The starting design is an antibody Fv that sits against a helix and a strand of its target, a DUF1292 domain-containing protein from Chitinophaga.

Target sequence: MQRKTIYINYNGENTQVDVEDTGTERSFLVYIAGDEGHLNISVKTDSEGNENWYEGEQATPRAKEIGELIELATM

Starting design: VH: EVQLVQSGAEVKEPGSSVKVSCKASGGSSSKLAISWVRQAPGQGLEWMGVILPSKGITNYAQKFQGRVTITADESTTTVYMELSSLRSDDTALYYCARRGRVDDDEDDAFFILDPWGQGTLVTVSS VL: AIRMTQSPSSLSASVGDRVTITCRASQSIEDFLNWYQQKPGKAPKVLIYGASSLQSGVPSRFSGSGSGTDFTLTISRLQPEDFATYYCQQILVVWGSFGGGTKVEIK

The two are predicted to dock like this:
């Protein structure tokens, strides 16, 4: 899948998000202002069909917040 | 095809609230985001907030944070914008507008606001 | 927040003139900029998306250029129906902030 770059407003900062599609789940590289690295954000569907947002291996409040901003930016 | 039809004009007293509706009709009702934009008489466009109706996810302009609430009722394909603690400088024409895809945009990076509702005039008496 | 500044705030021109309207962003928005036309009593209508792409059904006399922070809308041969107010909108982030508008009056 083709990579796309989108932008969200996170904590008042324009934040770059690189969209990755590896064929099994949607994942995103999020570049927090002031940080040299990136967050790995992904969405996974559980056995009941609910989507949950993860940073790395953990579902966190930050991942949920970033995920919602990504959805607003893309839908 | 898709049309956004808003509720009628309202006259409100200072300190009260107003709730404006925006109903999508025609074609497939959109999962796409709905923005609210207002325009005071003789003034420019001012973005207020956005909702993704299918999930109820919202984002509000800082100026309106704490006074605006945008909600959706998927069963009626209707989005609502409620503005509280009204004051005279809230007198404006309030529009809803859908995020639309652009023609010929191969990477889906761009969006437009299309269509727009007809606007709802809210007058806050002095 | 990304601030959008339009100039001029108004202008007066004759039919057939070339008209240029500018929009400046407070920080780079790459090419994530739309132009809208609004006629009195009507909702805005998109003309240009992505800084330079003409929306379907918009006359070819409208064109857009620029990237980064400086953007231009040009009307190559002003027509009587082009009397309107024009707005730029950044679409880099979901907020969609607008410029202050440019009112074009036909002599």
């Amino acid at each position: 899948m083709q990579r796309k770059t989108i932008y969200i407003n996170y904590n008042g900062e324009n934040t770059q998000v690189d969209v990755e599609d590896t064929g099994t789940e949607r994942s995103f590289l999020v570049y927090i202002a002031g940080d040299e690295g990136h967050l790995n954000i992904s969405v996974k569907t559980d056995s009941e069909g609910n989507e949950n947002w993860y940073e790395g291996e953990q579902a966190t409040p930050r991942a949920k917040e970033i995920g919602e901003l990504i959805e607003l930016a893309t839908m | 095809e898709v049309q956004l039809v808003q509720s009628g004009a309202e006259v409100k007293e200072p300190g009260s609230s107003v709730k404006v509706s925006c109903k999508a009709s025609g074609g497939s009702s959109s999962k796409l985001a709905i923005s609210w934009v207002r325009q005071a008489p003789g003034q420019g466009l001012e973005w207020m907030g956005v909702i993704l109706p299918s999930k109820g996810i919202t984002n509000y302009a800082q100026k309106f944070q704490g006074r605006v609430t945008i909600t959706a009722d998927e069963s009626t394909t209707t989005v609502y914008m409620e503005l509280s603690s009204l004051r005279s400088d809230d007198t404006a024409l309030y529009y809803c507008a859908r995020r639309g895809r652009v023609d010929d945009d191969e990477d889906d990076a761009f969006f437009i606001l299309d269509p727009w509702g007809q606007g709802t005039l809210v007058t806050v008496s002095s | 927040a990304i601030r959008m500044t339009q100039s001029p705030s108004s202008l007066s021109a004759s039919v057939g003139d070339r008209v240029t309207i500018t929009c400046r962003a407070s920080q780079s928005i790459e090419d994530f900029l739309n132009w809208y036309q609004q006629k009195p009593g009507k909702a805005p209508k998109v003309l240009i998306y992505g800084a330079s792409s003409l929306q379907s059904g918009v006359p070819s006399r409208f064109s857009g250029s620029g990237s980064g922070t400086d953007f231009t809308l040009t009307i190559s041969r002003l027509q009587p129906e082009d009397f309107a107010t024009y707005y730029c909108q950044q679409i880099l982030v979901v907020w969609g902030s607008f410029g202050g508008g440019t009112k074009v009056e036909i002599k």

Numbering is sequential along each chain, and binder residues are marked heavy or light. The heavy chain's second binding loop covers target Glu68, Glu71 and Leu72 on the helix, and all three heavy loops reach the target's last residue, Met75. The light chain meets the strand at target Tyr7, Ile8 and Asn9. All structures and binding effects here are computed predictions, not measurements.

## Heavy isoleucine 57 to lysine

Heavy Ile57 rests against target Glu68, Glu71 and Leu72. Is the binder improved by a lysine here? It appears not; predicted binding worsens greatly.

The mutant has no reliable pose. A positive charge might seem suited to the glutamates, but lysine probably cannot replace isoleucine's branched, nonpolar fit against the helix. The starting design remains the running best.

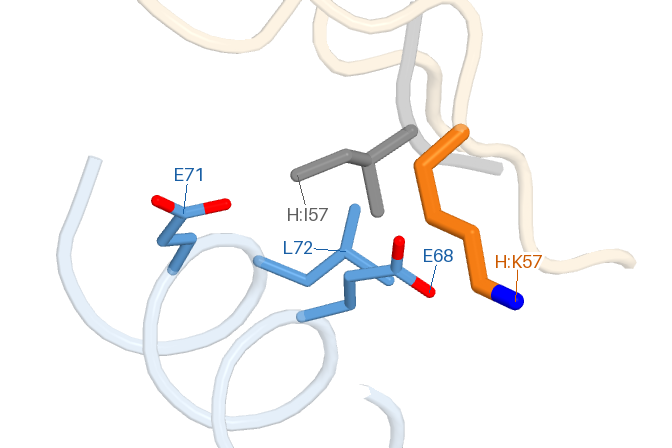
Heavy isoleucine 57 to lysine, with the old side chain gray, the new one orange, and target Glu68, Glu71 and Leu72 blue. Dashes in these pictures mark polar contacts in a single prediction; a bond that most other predictions lack is treated as absent in the text.

## Light tryptophan 95 to aspartate

Light Trp95 leans on target Asn9. Does changing it to aspartate make the antibody a weaker binder? No, it is predicted to be a stronger one.

Light Asp95 hydrogen-bonds to Asn9, whose amide may prefer a small polar partner to a bulky ring. Elsewhere, heavy Phe111 gains contact with target Met75, while heavy Arg99 loses its hydrogen bond to the backbone of target Ala73. This mutant becomes the running best.

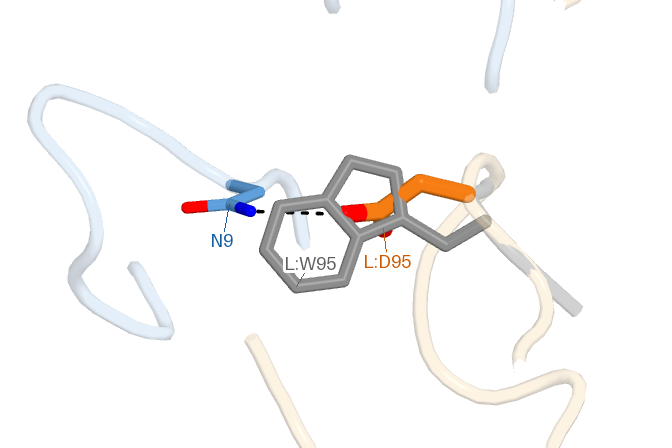
Light tryptophan 95 to aspartate, beside target Asn9.

## Heavy arginine 99 to valine

In the running best, heavy Arg99 hydrogen-bonds to the backbone of target Leu72. Suppose valine takes its place. What happens to binding? It is expected to improve.

Heavy Val99 nestles against target Met75, and heavy Phe111 reaches target Ala73. Nonpolar packing around the methionine seems to outweigh the losses, which also include heavy Arg101's bond to the backbone of target Thr74 and light Glu30's packing against target Tyr7. The valine is carried forward with light Asp95.

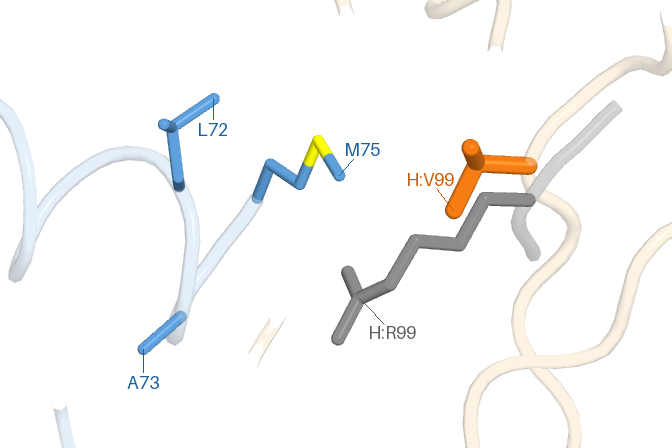
Heavy arginine 99 to valine, with target Leu72, Ala73 and Met75.

## Heavy isoleucine 57 to arginine, light leucine 92 to threonine

Heavy Ile57 covers target Glu68, Glu71 and Leu72, and light Leu92 touches target Tyr7. What happens to affinity when they become arginine and threonine, respectively? Predicted affinity falls sharply.

No dependable pose emerges, and neither mutation is kept. The earlier lysine result casts suspicion on the arginine, but the threonine may also contribute.

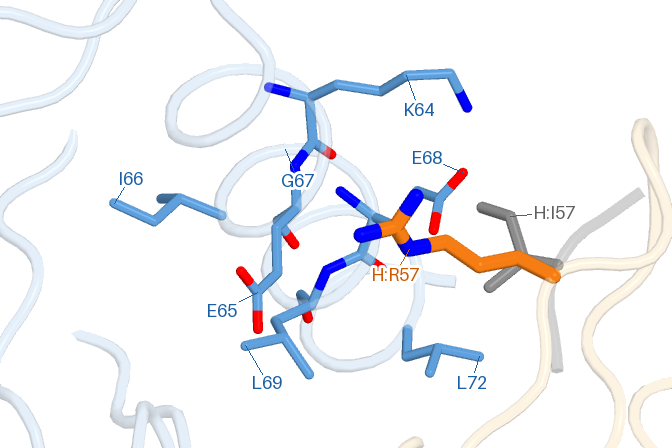
Heavy isoleucine 57 to arginine, laid onto the earlier design's pose near target Glu65, Glu68, Leu69 and Leu72.

## Light glutamate 30 to isoleucine

Light Glu30 hydrogen-bonds to target Tyr7. Does isoleucine here impair binding? No; modelled binding is left about the same.

Light Ile30 lies against the tyrosine, and light Val93 picks up contact with target Asn9. The packing plausibly makes up for the hydrogen bond, but the running best keeps its glutamate.

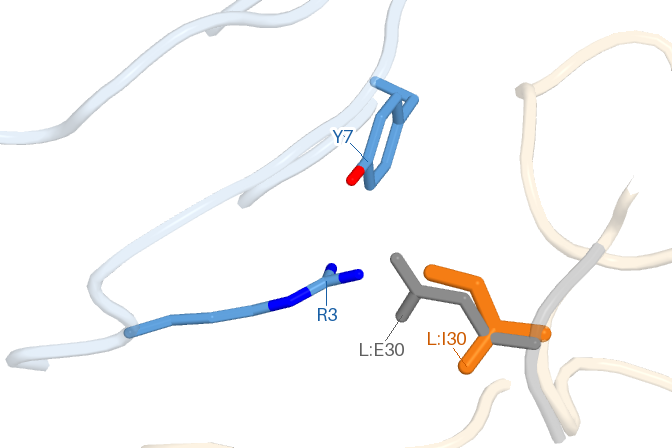
Light glutamate 30 to isoleucine, with target Arg3 and Tyr7.

## Heavy isoleucine 57 to aspartate

Heavy Ile57 still sits on target Glu68, Glu71 and Leu72. Is the binder improved by aspartate in its place? It appears not; computed binding is far worse.

The mutant cannot be placed with confidence and is dropped. The glutamates may repel aspartate, but since positive side chains also fare badly, the likelier common cause is trading a nonpolar contact for a charge.

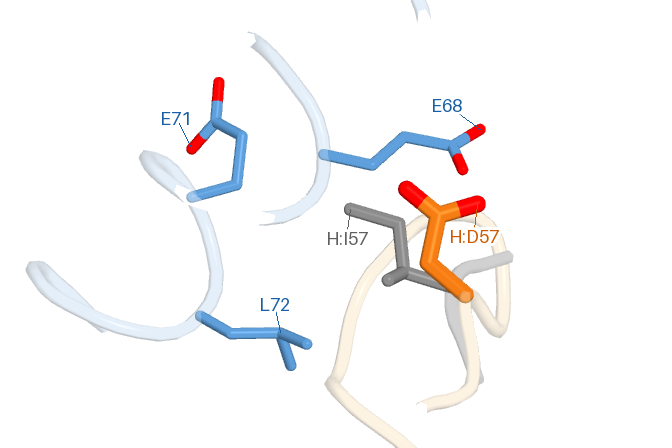
Heavy isoleucine 57 to aspartate, laid onto the earlier design's pose beside target Glu68, Glu71 and Leu72.

## Light glutamate 30 to tyrosine

Does replacing light Glu30, the hydrogen-bond partner of target Tyr7, with tyrosine make a weaker binder? No, predicted binding is essentially unchanged.

The new ring both touches Tyr7 and hydrogen-bonds to it, and light Val93 again meets target Asn9. These added contacts bring no clear benefit, which suggests that little depends on this position. The mutation is not kept.

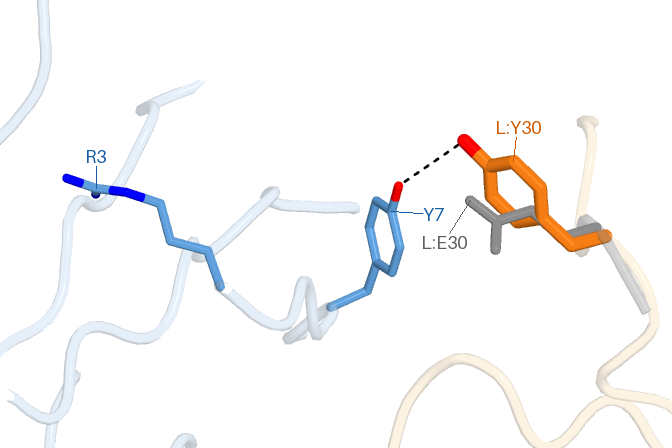
Light glutamate 30 to tyrosine, with target Arg3 and Tyr7.

## Light phenylalanine 32 to leucine

Light Phe32 lies against target Arg3. Suppose leucine is introduced here. What becomes of binding? The prediction shows little change at all.

Light Leu32 maintains the contact, so an aromatic ring seems unnecessary beside this arginine. The running best stays as it is.

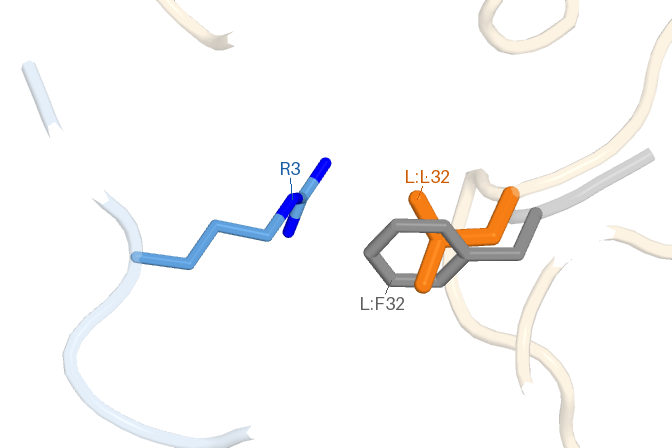
Light phenylalanine 32 to leucine, beside target Arg3.

## Heavy aspartate 107 to glutamate

Heavy Asp107 only grazes target Met1. What happens to affinity when it is lengthened to glutamate? Computed affinity holds steady.

Heavy Glu107 finds no lasting partner, probably because it lies at the fringe of the interface. Heavy Leu52 gains contact with target Leu72, and heavy Lys55 is no longer near the like charge of target Arg26, but with no net gain the aspartate stays.

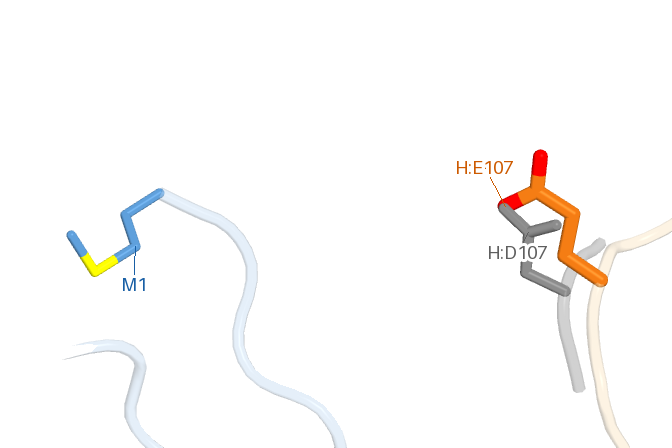
Heavy aspartate 107 to glutamate, near target Met1.

## Heavy aspartate 107 to serine

Serine removes the charge from heavy Asp107, which just brushes target Met1. Does this impair binding? No; binding is predicted to remain intact.

The serine makes no consistent contact with the target. Neither length nor charge seems to matter much here, and the running best is unchanged.

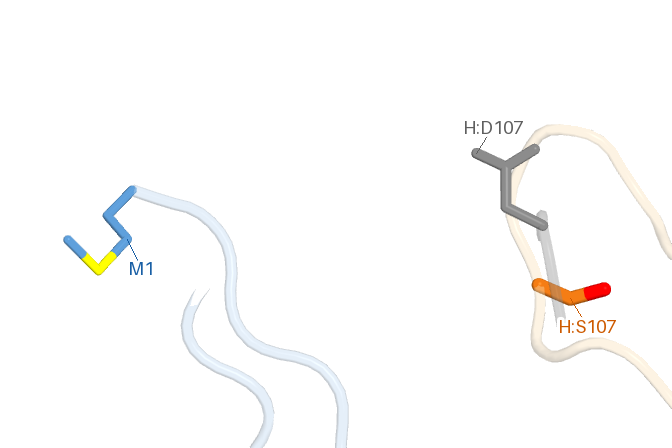
Heavy aspartate 107 to serine, near target Met1.

## Light phenylalanine 32 to glutamate

Light Phe32 touches target Arg3. Is the binder improved by a glutamate there? It appears not; predicted binding hardly changes.

Opposite charges could form a salt bridge, yet light Glu32 holds no stable contact with the target. Losing the ring's contact costs little too, so it is probably a minor one. The phenylalanine stays.

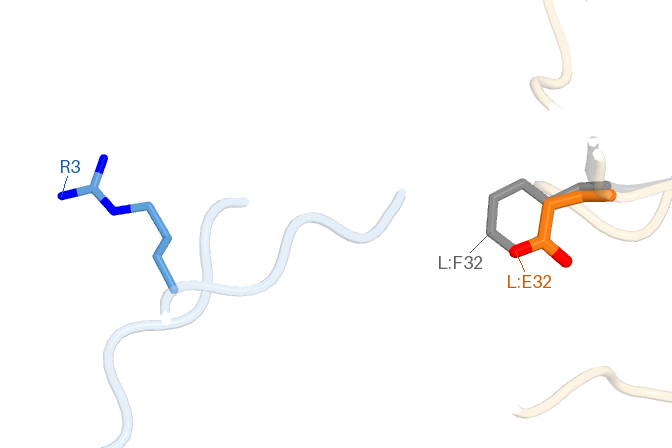
Light phenylalanine 32 to glutamate, with target Arg3.

## Heavy valine 99 to glycine, light glutamate 30 to methionine

Heavy Val99 presses on target Met75, and light Glu30 hydrogen-bonds to target Tyr7. Do glycine and methionine in their respective places make a weaker binder? Yes, the modelled binding is weaker.

Light Met30 rests on Tyr7, but heavy Gly99 loses touch with the target and heavy Phe111 leaves target Ala73. Because light position 30 tolerates other changes, the missing valine side chain is the likelier cause, though neither mutation is tested alone. Both are discarded.

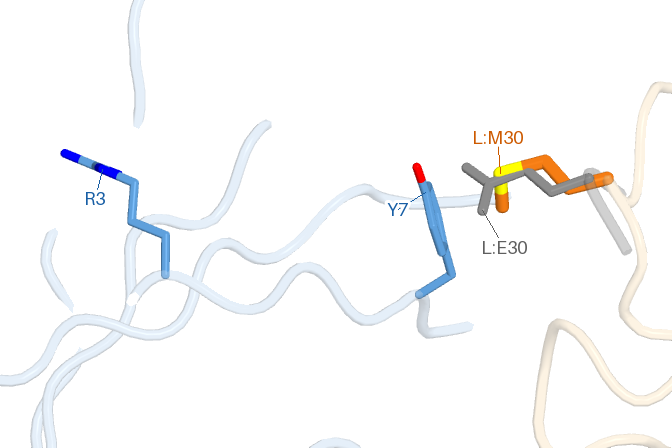
Light glutamate 30 to methionine, with target Arg3 and Tyr7.

## Heavy arginine 101 to asparagine

Heavy Arg101 makes only glancing contact with target Thr74 and Met75. Suppose it becomes asparagine. How does binding respond? Little change is expected.

Heavy Asn101 just skims Met75. So faint a contact presumably leaves little to lose, and the running best retains arginine.

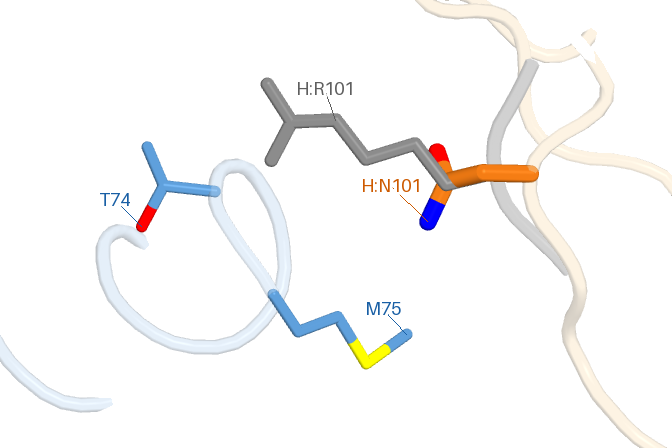
Heavy arginine 101 to asparagine, near target Thr74 and Met75.

## Heavy lysine 55 to histidine, light aspartate 95 to leucine

Heavy Lys55 forms salt bridges with target Glu51 and Glu71, lying against the latter and near target Arg26. Light Asp95 hydrogen-bonds to target Asn9. What happens to affinity when they become histidine and leucine, respectively? Predicted affinity falls steeply.

Neither new residue keeps hold of the target, although light Val94 gains contact with target Ala73. Histidine is mostly uncharged and leucine's side chain cannot hydrogen-bond, so the lost polar pairings probably explain the fall, in unknown shares. The mutant is set aside.

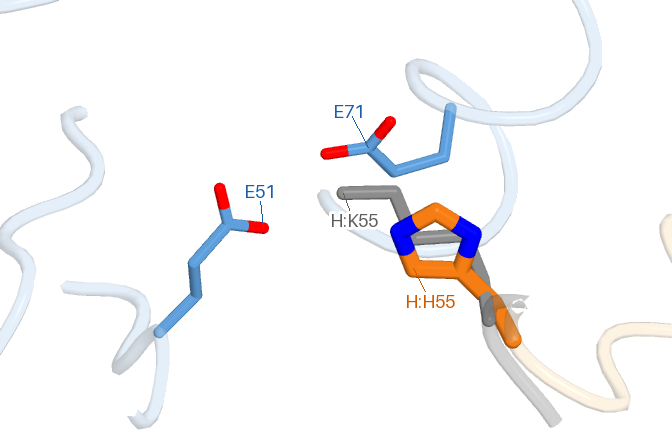
Heavy lysine 55 to histidine, with target Glu51 and Glu71.

## Heavy serine 28 to threonine, light valine 93 to threonine

Heavy Ser28 has no regular target contact, while light Val93 lies along target Tyr7 and Ile8. Does threonine at both positions impair binding? No, it improves predicted binding.

Heavy Thr28 stays unengaged, and light Thr93 keeps the valine's partners. Heavy Leu52 now touches target Leu72, light Asp95 adds packing against target Asn9, and heavy Lys55 is clear of target Arg26. A subtly better seating may be responsible, but the contacts do not reveal which mutation helps. Both enter the running best.

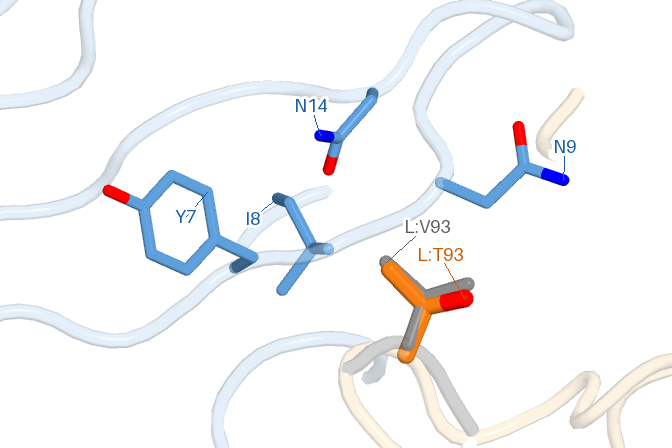
Light valine 93 to threonine, with target Tyr7, Ile8, Asn9 and Asn14.

## Light leucine 92 to tyrosine

Light Leu92 sits against target Tyr7. Is the binder improved by a tyrosine here? It appears not; modelled binding becomes much worse.

Light Tyr92 touches target Tyr7 and Asn14, but light Gln27 loses its hydrogen bond to Asn14, and light Ala1 its backbone bond to target Gly12. Heavy Leu52 slips off target Leu72, and heavy Lys55 again nears target Arg26. The larger ring probably crowds its neighbours and shifts the binder, and the leucine stays.

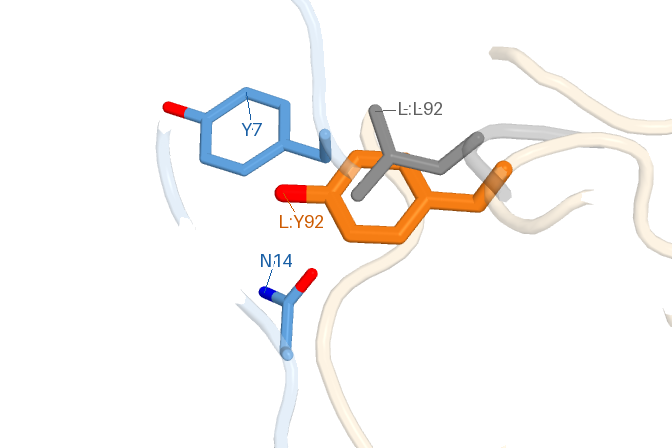
Light leucine 92 to tyrosine, with target Tyr7 and Asn14.

## The resulting design and what the target wants

The overall best carries light tryptophan 95 to aspartate, heavy arginine 99 to valine, heavy serine 28 to threonine and light valine 93 to threonine. It has a confidently modelled interface and is predicted to bind far better than the start.

Final design: VH: EVQLVQSGAEVKEPGSSVKVSCKASGGTSSKLAISWVRQAPGQGLEWMGVILPSKGITNYAQKFQGRVTITADESTTTVYMELSSLRSDDTALYYCARVGRVDDDEDDAFFILDPWGQGTLVTVSS VL: AIRMTQSPSSLSASVGDRVTITCRASQSIEDFLNWYQQKPGKAPKVLIYGASSLQSGVPSRFSGSGSGTDFTLTISRLQPEDFATYYCQQILTVDGSFGGGTKVEIK

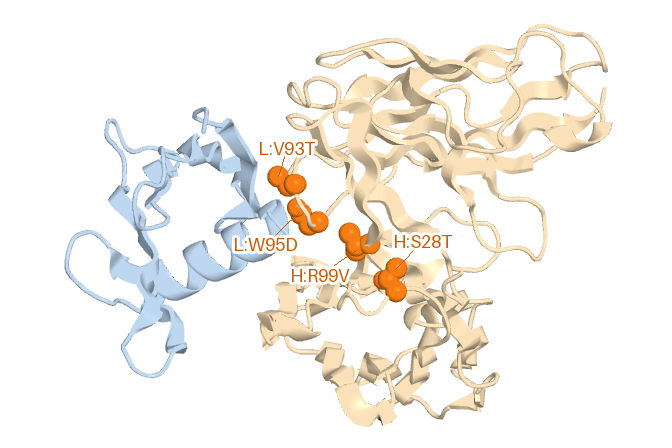
The final complex, with the target pale blue, the binder pale orange and side chains that differ from the start as orange spheres.

The predictions favor nonpolar side chains over the target's helix and tail: heavy Ile57 against target Glu68, Glu71 and Leu72, and heavy Val99 against target Met75, supported by heavy Val50, Leu52 and Phe111. Nearby, heavy Lys55 pairs with target Glu51, and its charge is probably worth keeping.

Along the strand, they favor a small hydrogen-bonding partner for target Asn9 at light 95, and modest side chains against target Tyr7, as in light Leu92 and Thr93. Light 30 and 32 and heavy 101 and 107 tolerate the single mutations tried without benefiting. The predictions argue against a charge at heavy 57, a bulky ring at light 92 and, less certainly, removing the side chain at heavy 99.